# A helical minibinder against a Nonlabens GIN domain protein

## Starting design and binding site

The starting design is a 66-residue helical minibinder directed at a putative auto-transporter adhesin head GIN domain-containing protein from Nonlabens. All structures and binding outcomes here are in silico predictions from a model of the interface, not measurements.

Target sequence: MKKIILIACLAIAGTINAQVSKDLNRFNRIKIDSNAQIEVHLSQTSKIQFSGSEDQLDQYIISNEVGTLELRTSNDKDSRYRIYTNDLKALQIEGNAIVTFKGFDTLDRLSIKTSKDALVDLGSIVVTNLVVDKDKDSTVRVAAASGATYRIDGKDTESI

Starting binder sequence: QSFILSLLYKINPEDFKQNPDKVYMEAYDIMKKYYKENGISNDKFKKDFEQFEEKLDELEKELKKQ

The predicted pose of the binder on its target:
């Protein structure tokens, strides 16, 4: 009796980690108004995964048209999303989101706009033409880029 | 389509050459807002923005020849 109840609790805890998944129209531009943690994954399919409800996810997807995905989520910094795309050309953040990347080795060009205390960590991605337009309090981590243009609070700078 | 032409006129060619995707993102916001405020359908917005993208792609190719 006691051991059977414990095993059932562990099985329930394992299934609680299931994610809601939604297929998306193809996009290479992302607008994010969020404080969540967002992983952008290289994939041949366009989709989004969220560990909350499908109804919440449907409300958070503001638009997914003409190559652009628009997300506006609640201000819950503990929320986690996985966004799958085969390319990214533009990333604009209107909140304190943390954006990281998985599976990309290179990007041909990327335009990043951040605000507030947002964090974009490009990791080891090599970006050929990088443009960063950030607020002074946000962070963009870049290991390797060529043809880079940086602006902080609307003013051109040599580094970020 | 005088609104679309006014957007094209406002594009700084040097800014577009350096950061084409910023221009696409700004045009997306401006067009979407304008069409919504004027009661124009989302299908019309999509079609017109795709046409605008084609014109920008032609401009980008022309600027790279120089």

The binder lays helices 3 and 4 across the target's strands and adjoining loops. On helix 3, M25 rests on target R29, K31 and A90, while Y28 hydrogen-bonds to target S63 and packs against V66, T68 and E70. On helix 4, F45, K46 and F49 gather around target V66. Salt bridges join binder D21 and E60 to target R109, binder K22 to target D133, binder D29 to target K31, binder K32 to target E70, and binder E53 to target R29.

Each variant is built from, and compared with, the best design so far. Mutations always refer to the binder, and target residues are identified as such.

## Helix 3 and its surroundings

In the N12D+K36E variant, predicted recognition of the target is poorer than in the starting design. Neither loop residue N12 nor K36 on helix 3 has a steady target contact beforehand, and the variant cannot be placed reliably. Both mutations make the binder more negative, but the contacts do not explain the loss.

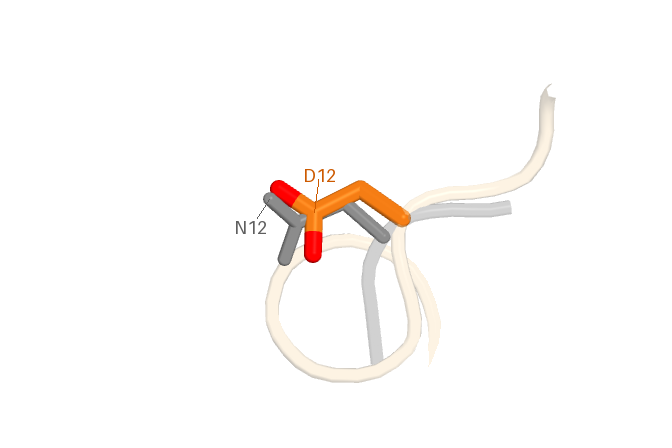
N12D, with no target residue near enough to draw; in close-ups, old side chains are gray, new ones orange and target residues blue. Only one of the repeated predictions is pictured each time, with dashes for its possible hydrogen bonds; the discussion ignores those that don't recur across predictions.

With Y28P+E53Y, predicted binding goes down sharply, and the model finds no dependable pose. The pair removes the ring that spans target S63, V66, T68 and E70, along with the salt bridge to target R29. Proline may also distort helix 3, since it lacks the backbone hydrogen-bond donor a helix needs.

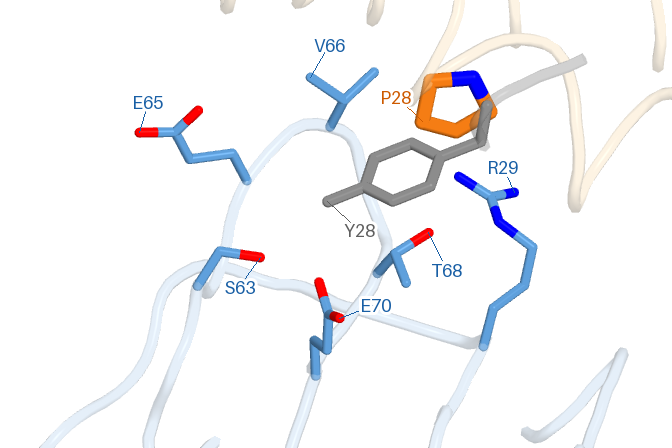
Y28P beside target R29, S63, E65, V66, T68 and E70.

The predicted outcome of P20D+E53M is a loss of binding. P20, at the start of helix 3, only grazes target R109, and methionine cannot reproduce the charge pairing of E53 with target R29. The variant's placement is uncertain, and either mutation could be responsible.

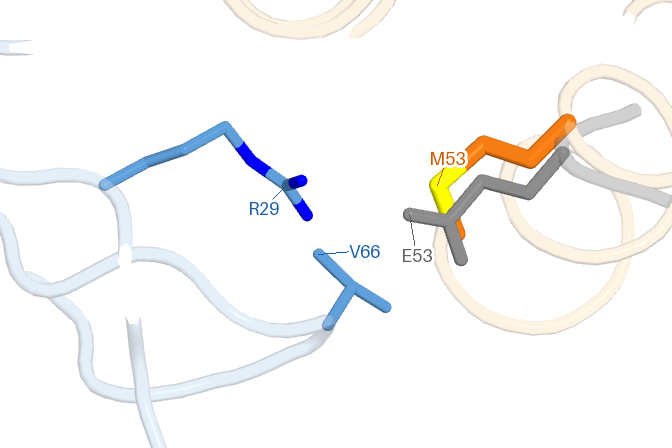
E53M near target R29 and V66.

In the N19K+M25I variant, predicted recognition is much poorer, again without a trustworthy pose. Loop residue N19 originally hydrogen-bonds to target S111 and packs on V131. Lysine may be too long for that role, and branched isoleucine may fit less well than methionine among target R29, K31 and A90.

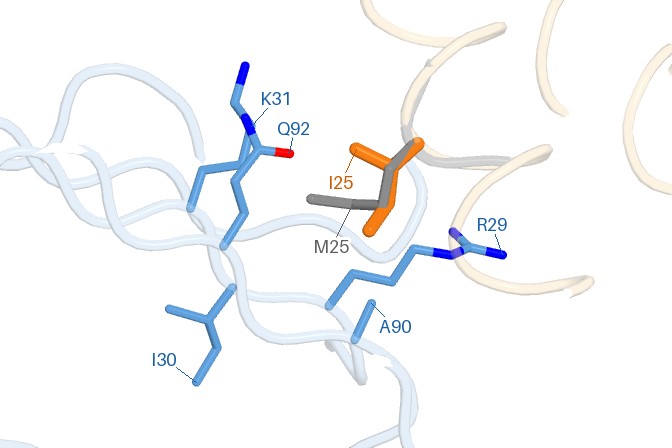
M25I, with the variant laid onto the earlier design's pose, among target R29, I30, K31, A90 and Q92.

With D21N alone, predicted binding falls. D21 on helix 3 packs on target K89 and forms a salt bridge with R109. Asparagine keeps the shape but drops the charge, which plausibly weakens attraction to this basic patch, although the model leaves the new contacts unresolved.

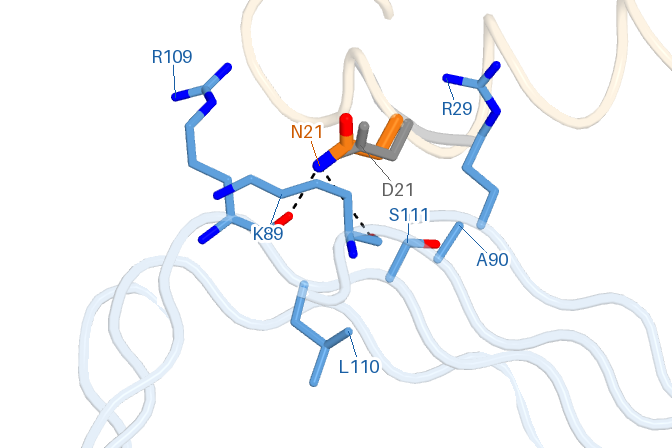
D21N near target R29, K89, A90, R109, L110 and S111.

The expected outcome of P20F+E50K is a large loss of binding. P20 and E50 (helix 4) merely brush target R109 and V66, respectively, and no reliable pose emerges. Added bulk or the charge reversal could be at fault, but such faint contacts offer little explanation.

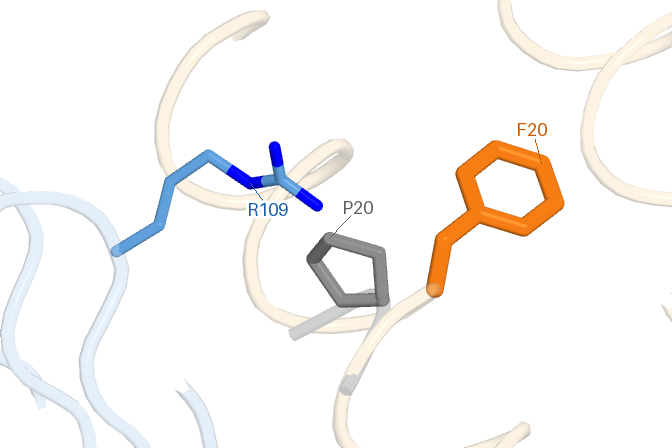
P20F beside target R109.

In the D21N+K22G variant, predicted recognition is greatly improved over the starting design. N21 still packs on target K89 and now hydrogen-bonds to the backbone of R109. G22, which just reaches target S111, gives up the lysine's salt bridge with target D133 but also its proximity to the like-charged R151. M25 shifts from target K31 to T68.

Because D21N alone scores as a predicted loss, the gain depends on K22G, by itself or in partnership. Removing the lysine may relieve repulsion and let helix 3 settle. Both mutations are carried forward.

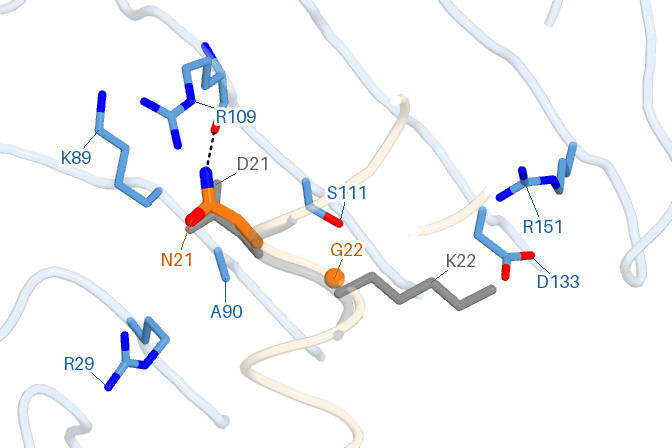
D21N+K22G among target R29, K89, A90, R109, S111, D133 and R151.

## Helix 4 and the edges of the site

With F49Y, predicted binding goes up. Tyrosine packs on target V66 as phenylalanine does, and binder Y24 regains packing on target R29. The hydroxyl has no identified partner, so it may simply suit a partly exposed position or adjust the fit. F49Y is kept.

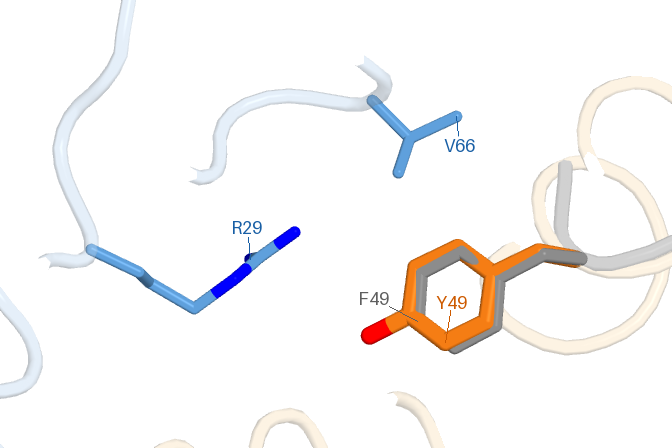
F49Y near target R29 and V66.

The predicted outcome of E50I+E60S is no real change in binding. Isoleucine turns a marginal contact with target V66 into packing, while serine abandons the salt bridge with target R109. The effects may cancel, or both may be small. Neither mutation is retained.

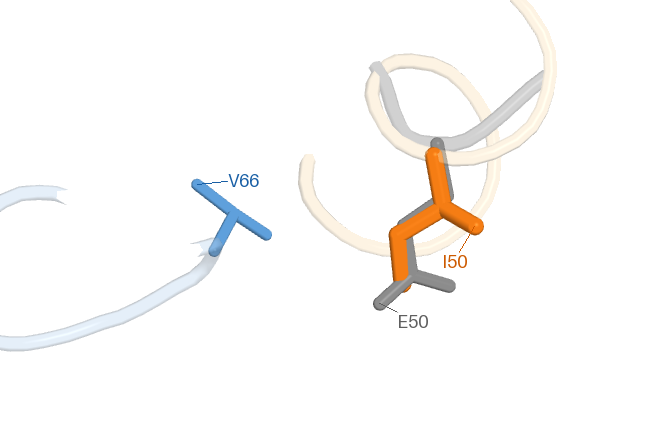
E50I beside target V66.

In the Q18K+V23T+N42K+K55M variant, predicted recognition is far poorer than in the best design so far. Q18 on helix 2 packs on and hydrogen-bonds to target T149, whereas K18 only skims target V131 and D156. K42 loses the asparagine's hydrogen bond to target E65, and positions 23 and 55 remain without steady contacts.

Binder P20 gains packing on target R109 and K46 a salt bridge with target E65, but Y24, M25 and K32 lose contacts with target R29, T68 and S63, respectively. This suggests a broadly disturbed fit that cannot be assigned to one mutation.

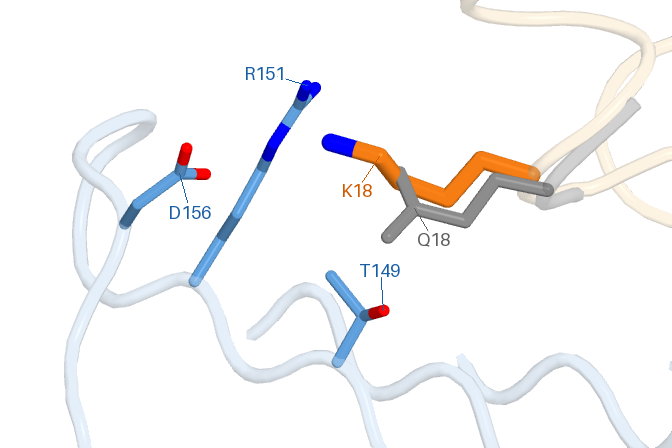
Q18K near target T149, R151 and D156.

With E53F+E60N, predicted binding drops. Helix 4 loses its salt bridges to target R29 and R109, and the new ring makes only glancing contact with R29. Binder Y24 also leaves that arginine, so the phenylalanine appears to offer little in return.

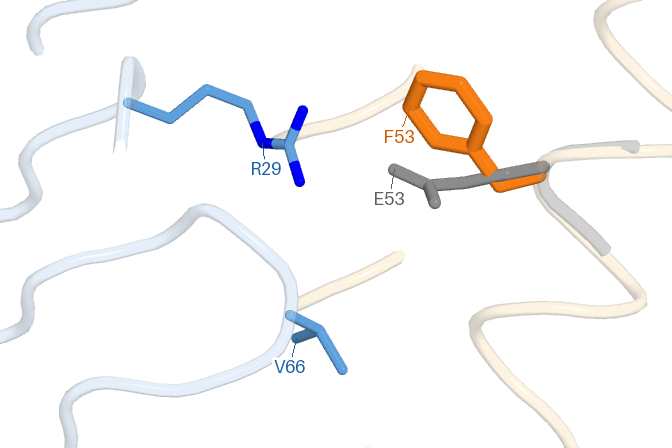
E53F near target R29 and V66.

## Helices 2 and 3 and their neighbours

The expected outcome of Q18N+M25V is a large loss of binding. The shorter N18 no longer holds target T149 and barely reaches V131. V25 keeps target R29 and Q92 but trades T68 for K31, on which binder Y28 now packs too. Reduced reach at either position could account for the result.

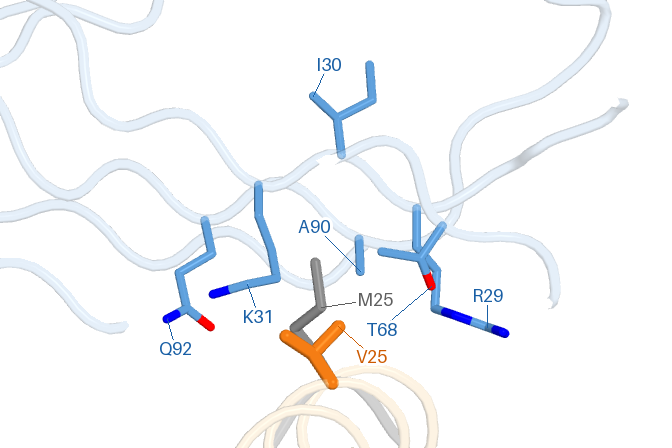
M25V among target R29, I30, K31, T68, A90 and Q92.

In the Q18S+E53R variant, predicted recognition is much poorer. Serine likewise loses target T149, and R53 puts a positive charge beside target R29 in place of a salt bridge. Binder E50 gains packing on target V66, but Y24 loses target R29. Repulsion between the arginines is a likely contributor.

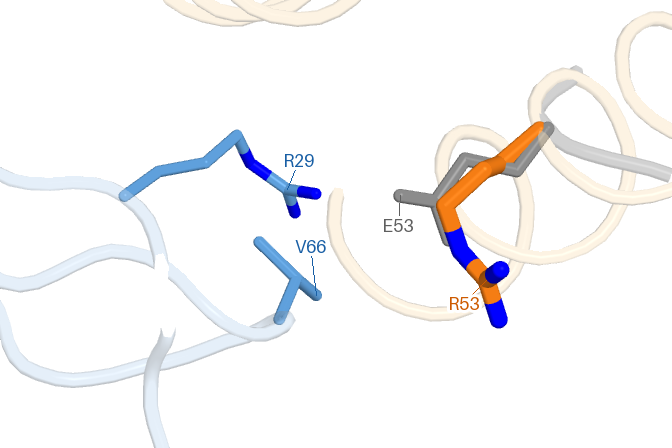
E53R near target R29 and V66.

With G22Q+Y28I+K46F+E60D, predicted binding falls steeply and the binder adopts a different pose. I28 lacks the tyrosine's hydrogen bonds to target S63 and E70 and its packing on V66 and T68. F46 leaves target E65 and V66 for R26, F27, N28 and G67. Q22 only grazes target V131 and R151, and D60 loses target R109. With the whole binder moved, individual effects cannot be separated.

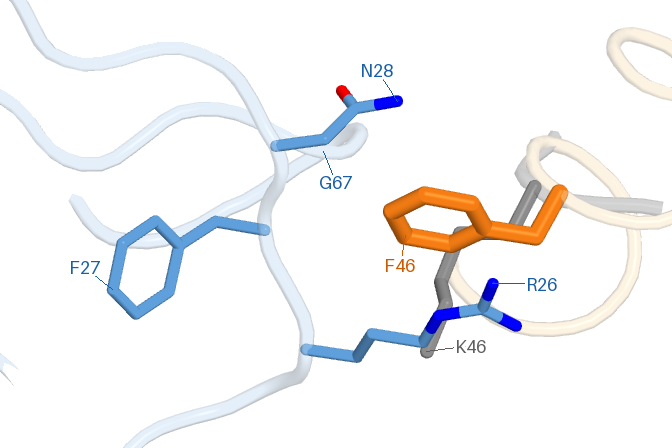
K46F, with the old binder laid onto the new pose, near target R26, F27, N28 and G67.

The predicted outcome of D15E+Q18K+E26N+D29L is a gain in binding. On helix 2, the longer E15 turns a faint contact with target R151 into a salt bridge, while K18 packs on target T149 without the former hydrogen bond and lies near the like-charged R151. Position 26 has no steady contact before or after. L29 keeps packing on target K31, giving up the aspartate's salt bridge there, its hydrogen bond to target Q92 and its unfavourable closeness to target E94.

The new salt bridge and the relieved repulsion may outweigh these costs and the lapsed contacts of binder Y24, M25 and Y28 with target R29, Q92 and S63, respectively. No mutation is isolated, and all four are carried forward.

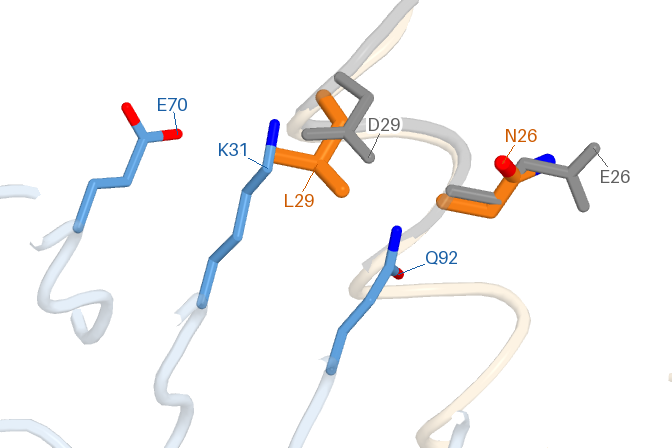
D29L and E26N near target K31, E70 and Q92.

In the L29Y+K46A variant, predicted recognition is poorer than in the best design so far. Y29 keeps target K31 and adds packing and a hydrogen bond at target E70. However, A46 sheds most of the lysine's contact with target E65 and V66, and M25 loses target T68. The added contacts apparently do not compensate.

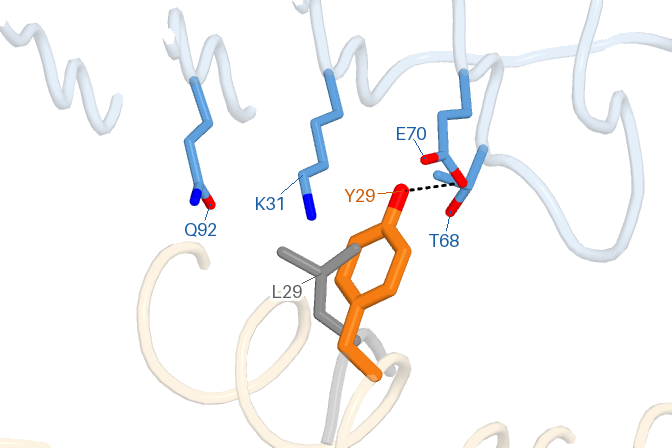
L29Y among target K31, T68, E70 and Q92.

## Helix 4 and the centre of the site

With F45Y, predicted binding goes down. F45 by now only brushes target E65, and tyrosine lightly touches both E65 and V66, while binder Y28 regains target S63 and V66. The contacts do not explain the loss, though the hydroxyl might sit poorly within the binder.

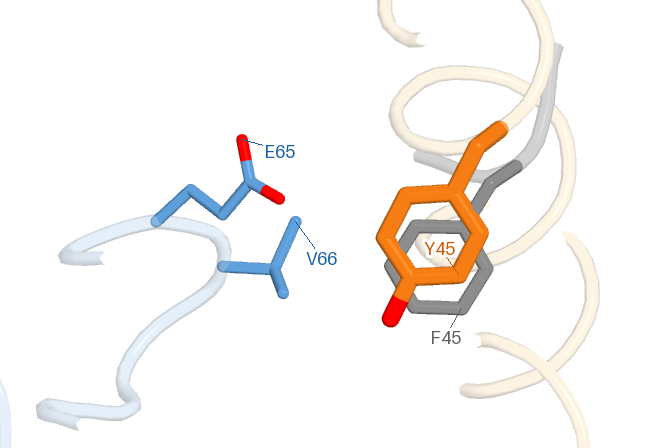
F45Y beside target E65 and V66.

The expected outcome of I4A+E53S is a gain in binding. Position 4, on helix 1, has no steady target contact either way, and S53 gives up the salt bridge with target R29. That bridge is thus dispensable in this background. A small residue may fit better than the bulky replacements tried earlier, but the gain could equally come from I4A. Both are kept.

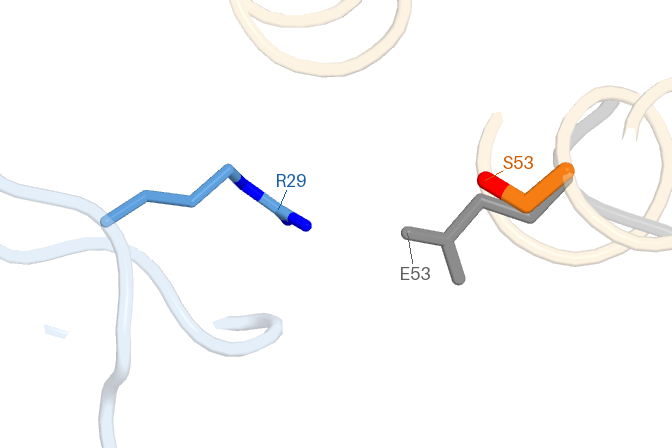
E53S near target R29.

In the M25Q variant, predicted recognition is far poorer. Glutamine retains target R29 and A90 and adds a hydrogen bond to the backbone of target I30, but loses the packing on K31 and T68. Binder K32 also loses its hydrogen bond to target S63. This single mutation, consistent with the isoleucine and valine variants, suggests a need for a long, flexible, nonpolar side chain.

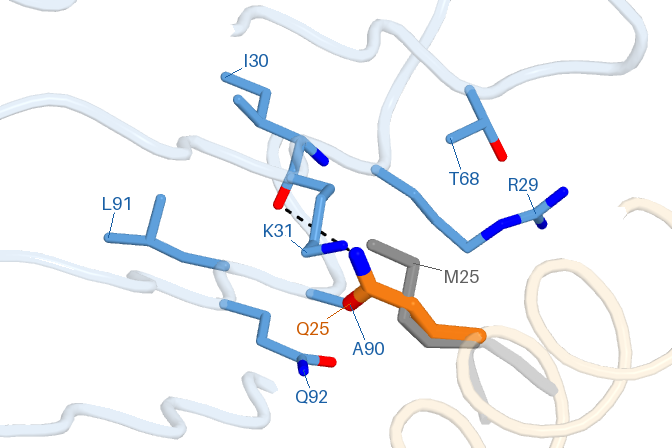
M25Q among target R29, I30, K31, T68, A90, L91 and Q92.

## The complete interface

The best design overall carries I4A+D15E+Q18K+D21N+K22G+E26N+D29L+F49Y+E53S. Its interface is modelled with confidence, and its predicted binding is far better than that of the starting design.

Final binder sequence: QSFALSLLYKINPEEFKKNPNGVYMNAYLIMKKYYKENGISNDKFKKDYEQFSEKLDELEKELKKQ

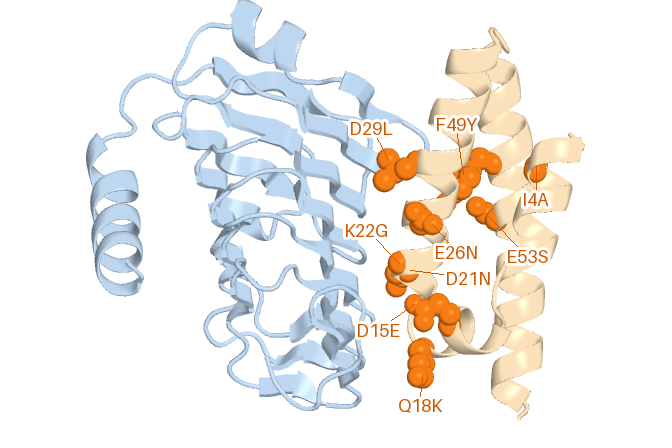
The final complex, with the target pale blue, the binder pale orange and side chains that differ from the start as orange spheres.

The predictions favor a nonpolar centre, with methionine at binder position 25 against target R29, K31, T68 and A90, flanked by Y28 on target T68 and L29 on target K31. Around target V66, they prefer tyrosine at 49 and phenylalanine at 45, with the long side chain of K46 alongside.

At the edges, the favored design matches polar side chains to the target. K32 engages target S63, E65 and E70, N42 hydrogen-bonds to target E65, and N19 to target S111. E15 and E60 pair with target R151 and R109, though E60 appears replaceable. Asparagine at 21 is favored together with glycine at 22, but not beside the original lysine.

The predictions argue against polar or branched replacements for M25 and, less directly, against removing the Y28 ring, shortening residue 18 or 46, or placing a bulky or positive residue at 53. These latter preferences come from combined mutations and remain tentative. An extra hydrogen bond is not in itself expected to help when it costs packing at the centre.